# Interface mutations in a minibinder against a cupin domain protein

The target is a cupin type-1 domain-containing protein from Burkholderiaceae.

Target sequence: MPRPFYLRRAPRGFGAEGDGHVRRGGATSARPPGVSYAPVPTPEAFMLPPKDWIPNNDRLPVLLYRAGLSPYEYDLAACFEATFARYGWPPRWRGCIYDFPHFHSTAHEALGIAQGVASVELGGPGARKVQLERGDVLVLPAGTGHRCLSASEDLVVVGAYPTGQQWGICREPLPEDAVQAMRSLAVPDSDPLGGAHGPLTRLWRAG

Starting minibinder sequence: MLKSLFPLSQNSQGDPIVNVPSGLSANGRKQLIRVLKTYNADITEADFRELEREGSITLEAKSGRKIQVRREDFERQ

Predicted starting complex, target first:
């Protein structure tokens, strides 16, 4: 594997030139992980209708990328952070998924499973259940209800949101004006795993 | 069972800051330990006491990289 990419701001300067020494060998494989020449996997995509007090999203599908980054990556949390940041979804936290129903009305969300496994309910109580494992990425459009039903003891998730969007936690019905504001939320022109050419840009632009 | 997430920020040196709520439960502490392990950092009981007393601590990963753990700052909200 290439050198760690998450830490592109970390100290480096190993053998960095200071004396007019020999130019670097022509190694140009310093590209960020998850954006190598391997194609981004085609996600599973599905719509969630409104359920009870949870609006879900009536325009944009949930996207589930199985092994969105390789589950064998040594430092997968850092790989998710570097990849999400490169593609305009700055990572905001590491942790787990709350075990109560909630959604985000002011931001779309990308969740990278860096460690462990989880069972997550999407769309509201009784709606849809997905199993997530190391390497998977779940992309939730604004309004998508979710909660963790069960998880391994070692679960670690990286959460990220598009540049300029501020997440908040909604646990109650939205007033109508907030629903309209959510429908006006910007649709990113960049996939969190593949950038401008990744599957999200087609699946969310057409929707 | 209470789940936790820990917002990230950076100090002026570019070191990651793992932000934690005041008064972590036992389960919250376990989750923080797991998150810190993804930074290759360990946290001791003495470190938890210092975090509670001082509001922040600096841990050093095996690589020498520094990671700061900081309690939420109510004064800056």
């Amino acid at each position: 594997m290439p050198r760690p990419f998450y830490l592109r701001r970390a100290p480096r300067g190993f053998g960095a030139e200071g004396d007019g020494h020999v130019r670097r060998g022509g190694a140009t494989s310093a590209r960020p992980p998850g954006v190598s020449y391997a194609p981004v996997p085609t996600p599973e995509a599905f719509m969630l209708p409104p359920k009870d007090w949870i609006p879900n999203n009536d325009r944009l599908p949930v996207l589930l990328y199985r092994a969105g980054l390789s589950p064998y990556e040594y430092d997968l949390a850092a790989c998710f952070e570097a990849t999400f940041a490169r593609y305009g979804w700055p990572p905001r936290w590491r942790g787990c998924i709350y075990d109560f129903p909630h959604f985000h009305s002011t931001a779309h969300e990308a969740l990278g499973i860096a460690q462990g496994v989880a069972s997550v309910e999407l769309g509201g109580p009784g709606a849809r259940k997905v199993q997530l494992e190391r390497g998977d990425v779940l992309v939730l459009p604004a309004g998508t209800g979710h909660r963790c039903l069960s998880a391994s003891e070692d679960l670690v998730v990286v959460g990220a949101y598009p540049t300029g969007q501020q997440w908040g936690i909604c646990r109650e019905p939205l007033p109508e004006d907030a629903v309209q504001a959510m429908r006006s939320l910007a649709v990113p022109d960049s996939d969190p795993l593949g950038g401008a050419h990744g599957p999200l840009t087609r699946l969310w632009r057409a929707g | 069972m209470l789940k936790s997430l820990f917002p990230l920020s950076q100090n002026s040196q570019g070191d990651p800051i793992v932000n934690v709520p005041s008064g972590l439960s036992a389960n919250g502490r376990k989750q923080l330990i797991r998150v810190l392990k993804t930074y290759n950092a360990d946290i001791t009981e003495a470190d938890f006491r210092e975090l509670e007393r001082e509001g922040s601590i600096t841990l050093e990963a095996k690589s020498g990289r520094k990671i700061q753990v900081r309690r939420e700052d109510f004064e800056r909200q």

Nothing here was measured in the laboratory; all structures and changes in binding are computed predictions.

## The first helix and the N-terminal segment

The first variant carries Y39Q, in the binder's first helix, where Y39 lies against target R94 and hydrogen bonds to it. Predicted binding is much weaker, and the starting design remains the parent sequence. No reliable complex emerges, suggesting that a flexible amide cannot replace the aromatic ring beside the arginine.

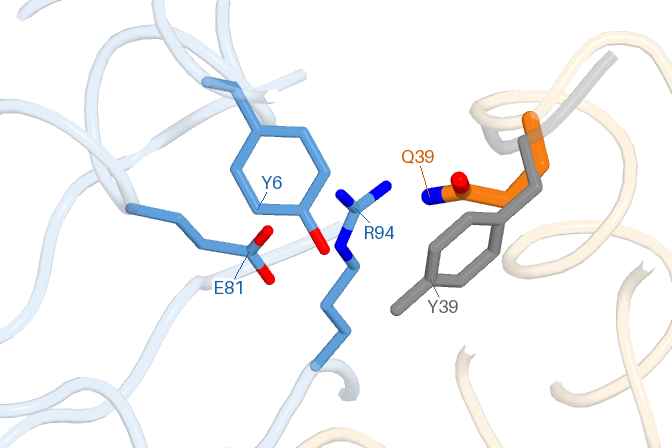
Y39Q laid onto the parent pose near target E81 and R94, with the old side chain gray, the new one orange and target residues blue. In every panel, a dashed line is a polar contact in that particular model; the text follows the consensus of the predictions, so the two can differ.

L5Q alters the binder's first strand, where leucine rests against target W93 and Y98. This variant is predicted to bind much more tightly and becomes the parent sequence. In a shifted pose, Q5 keeps both aromatic contacts and adds hydrogen bonds to target Y98 and the C96 backbone. Its amide probably satisfies polar groups that leucine could not.

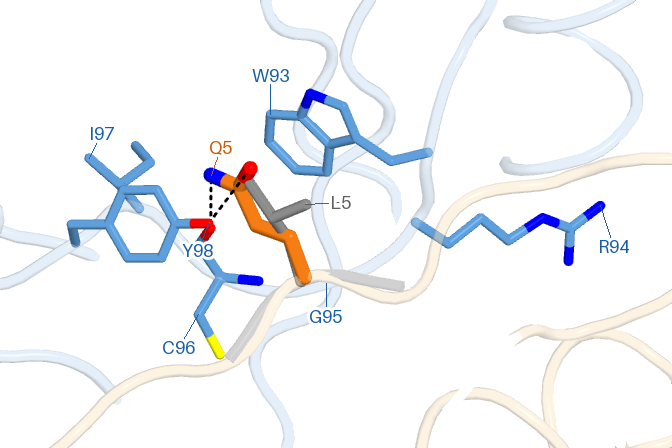
L5Q among target W93, C96 and Y98.

K3F replaces a binder loop lysine that lies along target C96, I97, Y98 and D99. Predicted binding is essentially unchanged, so K3 stays. F3 touches only C96 and D99, and binder Q31 leaves C96, while binder R34 gains a salt bridge and other contacts with target E153. These gains and losses may cancel.

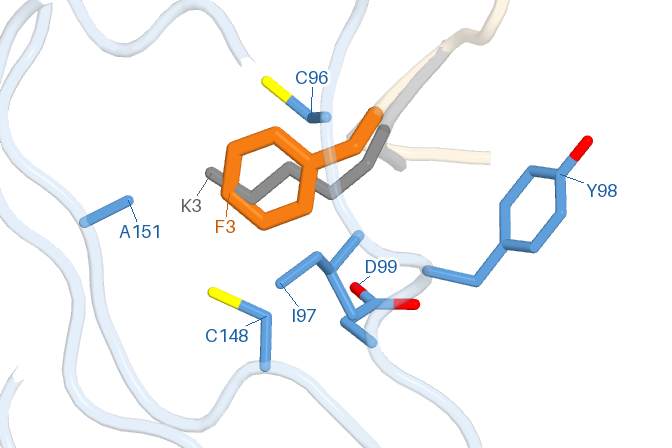
K3F beside target C96, I97, Y98 and D99.

Y39V puts a small, branched hydrophobic residue in place of the tyrosine that contacts target R94. The variant ranks far lower than the parent sequence and has no dependable binding pose. Valine probably lacks the reach and flat face needed to cover the arginine, and it is also less suited to a helix.

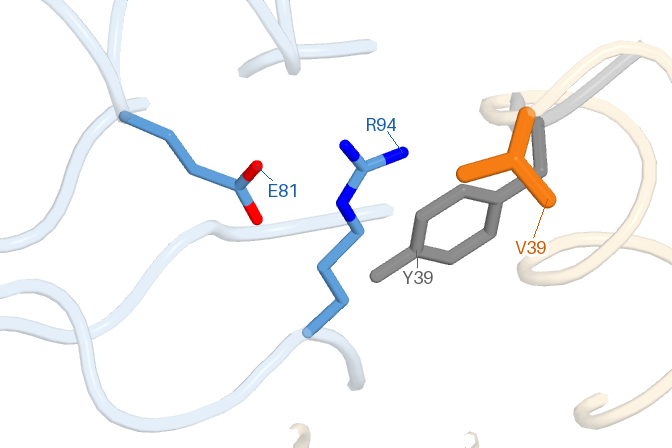
Y39V laid onto the parent pose, with target E81 and R94.

F6V/Y39R changes two binder residues that engage target R94: F6 through a backbone hydrogen bond and Y39 through its side chain. The pair is predicted to destabilize the complex severely, leaving its geometry uncertain. R39 might repel R94, but this variant cannot separate the two mutations.

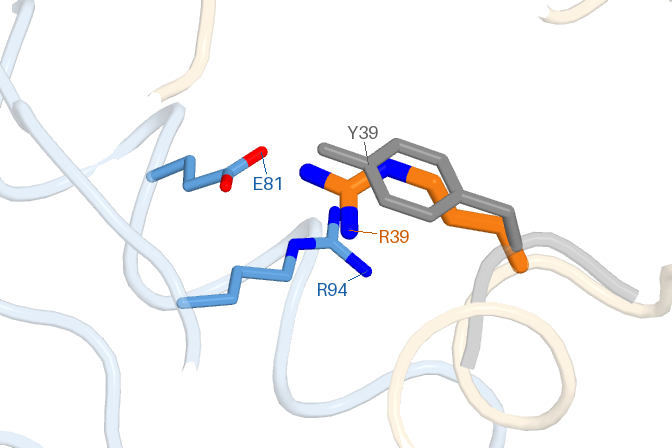
Y39R superimposed on the parent pose near target E81 and R94.

Q5P replaces the binder glutamine that contacts target W93, Y98 and the C96 backbone. Predicted binding is far weaker, and the binder cannot be placed with confidence. Proline has no side-chain amide to offer and probably distorts the strand where it pairs with the target.

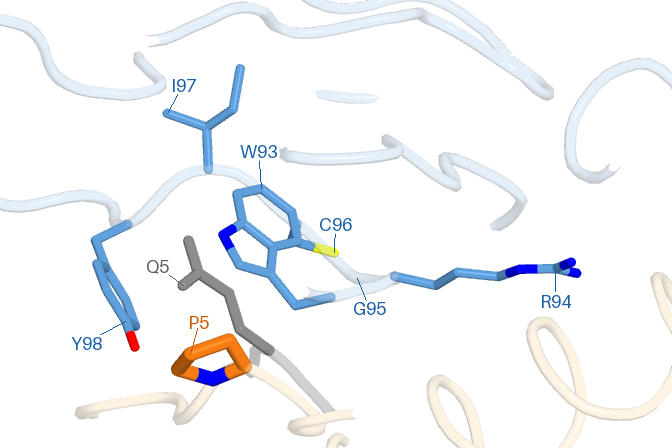
Q5P laid onto the parent pose, with target W93, C96 and Y98.

Q5L/T38S returns that glutamine to leucine and trims binder T38, a helix residue that hydrogen bonds to target R94 and touches V156. This variant ranks far lower. S38 preserves the threonine's contacts, whereas L5 meets target W93, Y98 and W167 without the glutamine's hydrogen bonds. The earlier L5Q result points to position 5 as a likely cause, although T38S may contribute.

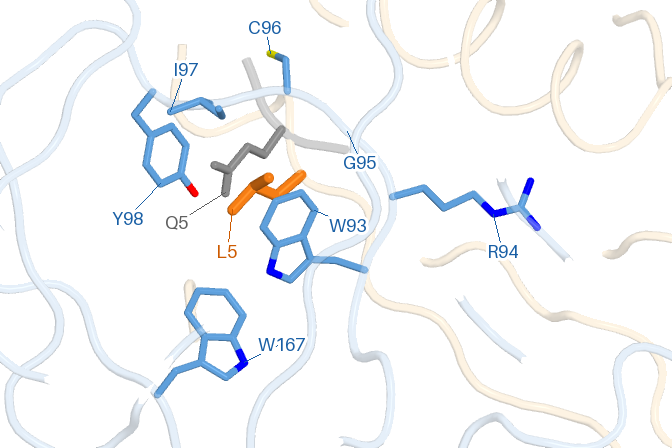
Q5L among target W93, C96, Y98 and W167.

## The loop after the first helix

N40Y enlarges a binder loop residue that only grazes target Y74 and D75. The variant ranks about level with the parent sequence and is not kept. Y40 lies against D75 and hydrogen bonds to it, and binder R34 gains a salt bridge to target E153. These added contacts bring no clear predicted benefit, perhaps because water competes for them at the rim.

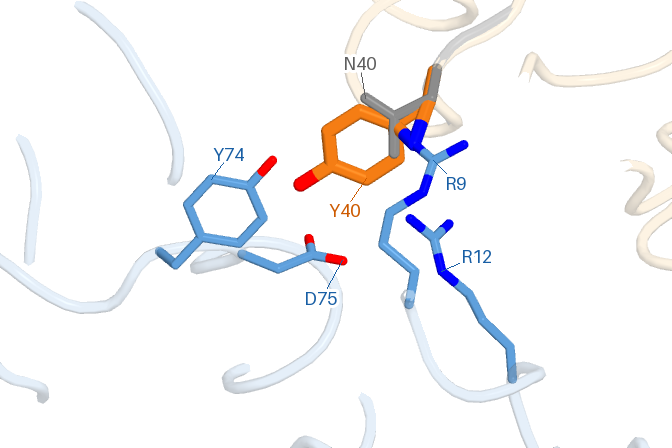
N40Y near target Y74 and D75, with the parent binder laid onto the new pose.

## Contacts along the target's W93 and R94 strand

Q5R/Y39E introduces charges at binder Q5, which contacts target W93, C96 and Y98, and at binder Y39, which contacts R94. The variant is predicted to bind much more weakly, and no trustworthy pose results. Glutamate could in principle pair with R94, but any such attraction appears insufficient to offset the combined changes.

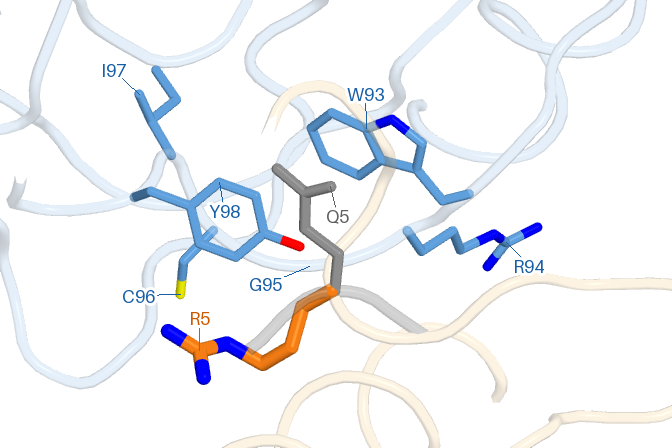
Q5R superimposed on the parent pose, with target W93, C96 and Y98.

Q5R/T38S combines the same replacement of Q5 with removal of a methyl group from T38, the binder residue beside target R94 and V156. Predicted binding is again far weaker. R5 retains the aromatic contacts and the C96 backbone bond and forms a salt bridge with target E109, but the hydrogen bond to Y98 is gone. S38 lacks the backbone bond to R94, and binder K3 leaves C96 and I97. The longer arginine may push the binder out of position, though neither mutation is tested alone.

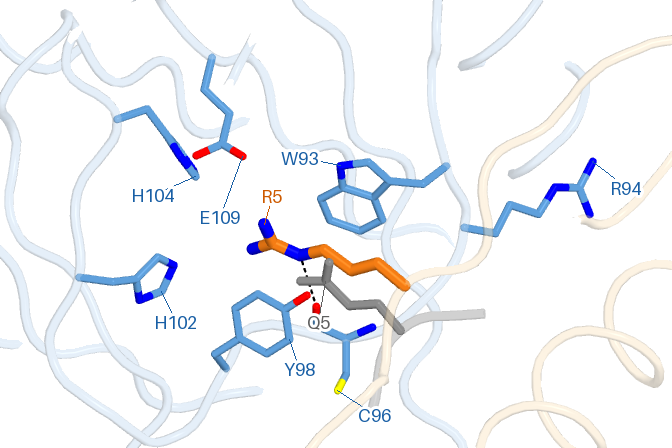
Q5R with target W93, C96, Y98 and E109.

F6L changes a binder strand residue whose backbone pairs with that of target R94. The mutation is predicted to destabilize the complex greatly, and no well-defined pose remains. Leucine could make the same backbone bond, so the contacts do not explain the loss. The phenyl ring may help hold the binder's strand in place.

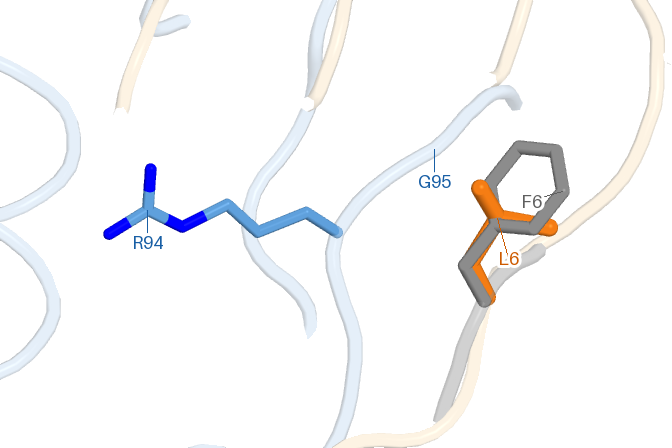
F6L laid onto the parent pose beside target R94 and G95.

Y39F removes the hydroxyl from the binder tyrosine that covers target R94 and hydrogen bonds to it. Predicted binding is stronger, and this variant becomes the parent sequence. F39 stays against R94 without the hydrogen bond, while binder L8 loses its packing against target R92 as the pose adjusts. Taken with the other substitutions at position 39, this suggests that the ring is what matters, plausibly as a flat surface for the arginine to lie on.

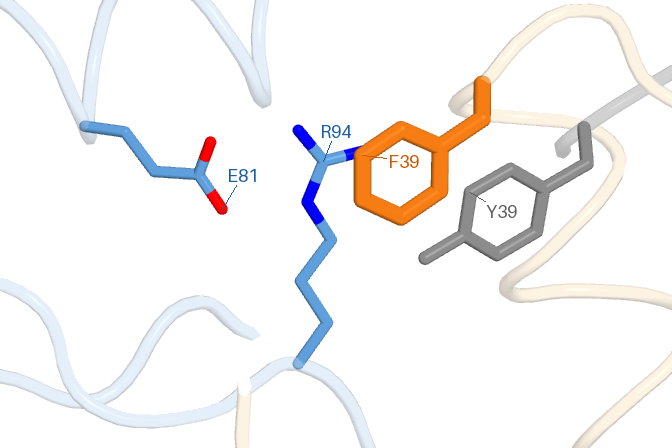
Y39F beside target E81 and R94.

## The binder's strands and adjoining loop

S4F/N19H changes binder S4, a loop residue whose backbone pairs with target C96, and N19, a second-strand residue with no persistent target contact. The variant ranks higher, and both mutations enter the parent sequence. F4 keeps the backbone bond, and H19 still has no steady partner on the target. In the shifted pose, binder R34 settles against target E153 and binder Q31 draws away from C96. The contacts do not clearly explain the gain, and neither mutation can be credited alone.

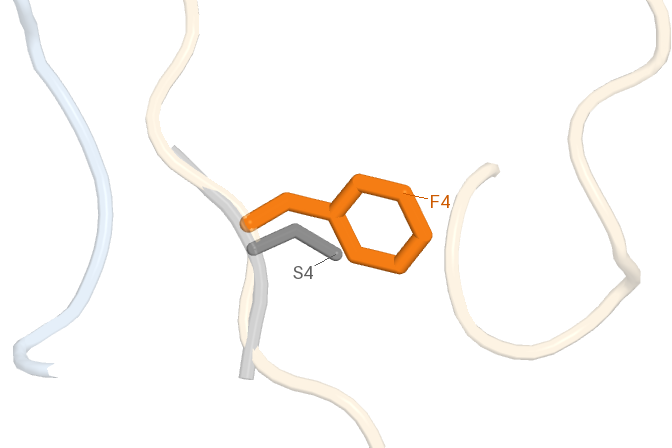
S4F, with no target residue near enough to be drawn.

F6V, now on its own, shrinks the binder residue whose backbone bonds to target R94. This variant is predicted to bind much more weakly. The backbone bond survives, but the binder's N-terminus rearranges: M1 and L2 reach target E153 and G95, respectively, while K3 loses C96, I97 and Y98. As with F6L, the ring may be needed to position this segment.

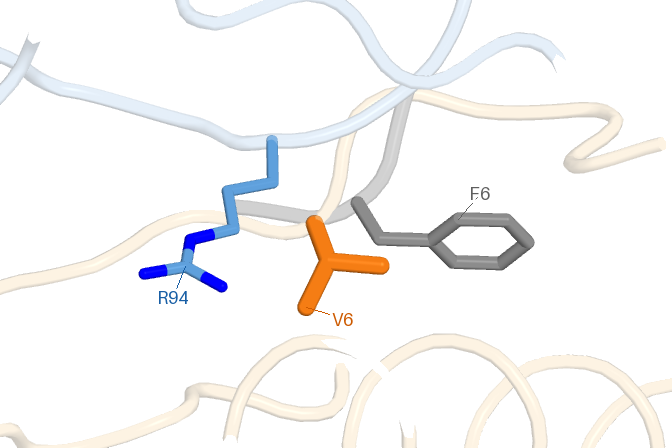
F6V beside target R94.

G14P places proline in the binder's second strand, at a glycine with no lasting target contact. The variant ranks far lower and yields no credible pose. Glycine allows backbone angles that proline cannot adopt, so the mutation probably disturbs the binder's own fold.

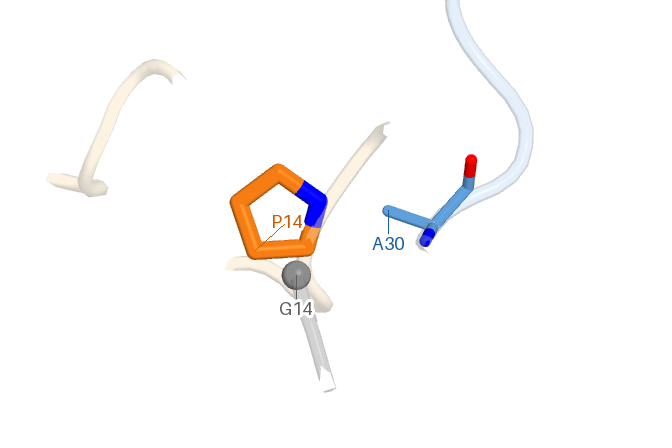
G14P laid onto the parent pose near target A30.

## The interface periphery

Q31D puts a negative charge in the binder's first helix, where Q31 now only brushes target C96. Predicted binding is weaker, so Q31 is retained. D31 makes no consistent target contact, and although binder R34 gains target V156, binder K3 loses I97, Y98 and D99. The cost may be indirect, arising from the altered pose or aspartate's low helix propensity.

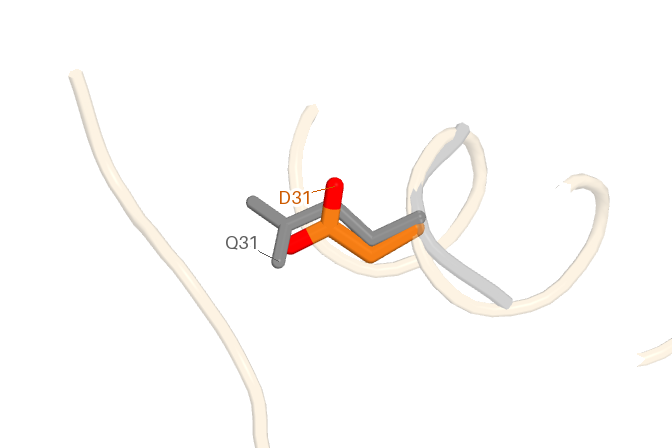
Q31D with the parent binder laid onto the new pose and no target residue close enough to show.

D15H/R76A changes binder D15, a second-strand residue without a stable target contact, and R76, a loop residue that hydrogen bonds to target Y98 and rests against Y98 and I169. Predicted binding is about the same, and the parent sequence stands. Neither new residue engages the target steadily, but binder Q77 moves against target Y98 and F100, which may compensate for the missing arginine.

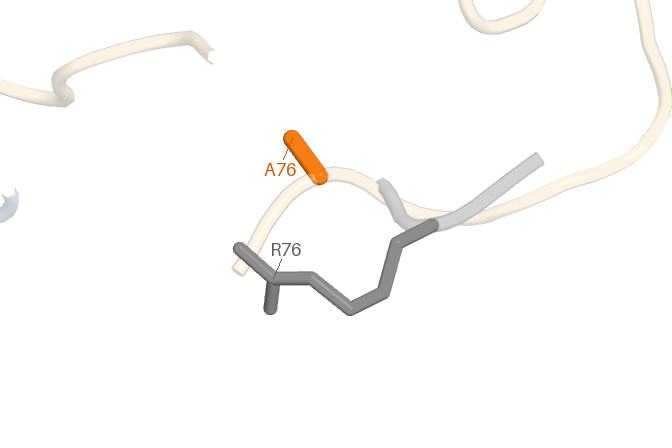
R76A with the parent binder laid onto the new pose and no target residue within drawing range.

## The complete interface

The best design carries S4F/L5Q/N19H/Y39F. It is predicted to bind much more tightly than the starting design, and its interface is modelled with confidence.

Final sequence: MLKFQFPLSQNSQGDPIVHVPSGLSANGRKQLIRVLKTFNADITEADFRELEREGSITLEAKSGRKIQVRREDFERQ

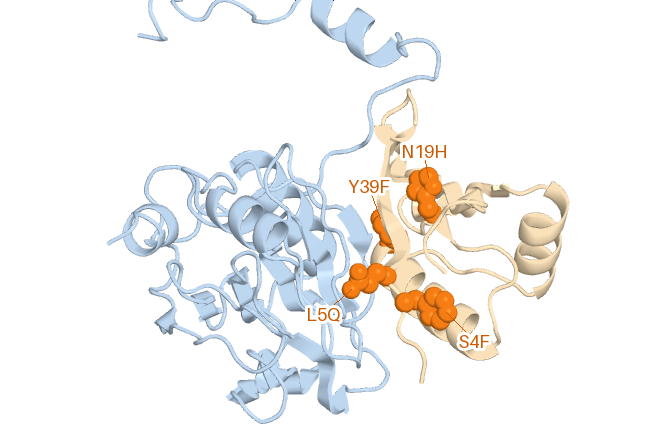
The final complex, with the target pale blue, the binder pale orange and the side chains that differ from the start as orange spheres.

The predictions favor a binder whose backbone at positions 4, 6 and 8 pairs with target C96, R94 and R92, respectively. The clearest side-chain preferences are glutamine at binder position 5, which adds hydrogen bonds while lying against target W93 and Y98, and an aromatic ring at position 39 against R94, with phenylalanine ahead of tyrosine. Position 6 favors phenylalanine over leucine or valine. Around this core, binder K3 lies along target C96 to D99, R34 forms a salt bridge with E153, and V35 and T38 meet R94 and V156. Binder F4 and H19 are supported only as a pair.

The predictions disfavor non-aromatic residues at position 39, proline at positions 5 and 14, and aspartate at position 31. Arginine at position 5 and serine at position 38 appear only in double mutants that rank far lower. An extra hydrogen bond or salt bridge does not by itself improve predicted binding, which appears to depend more on preserving the strand pairing and the fit around target W93, R94 and Y98.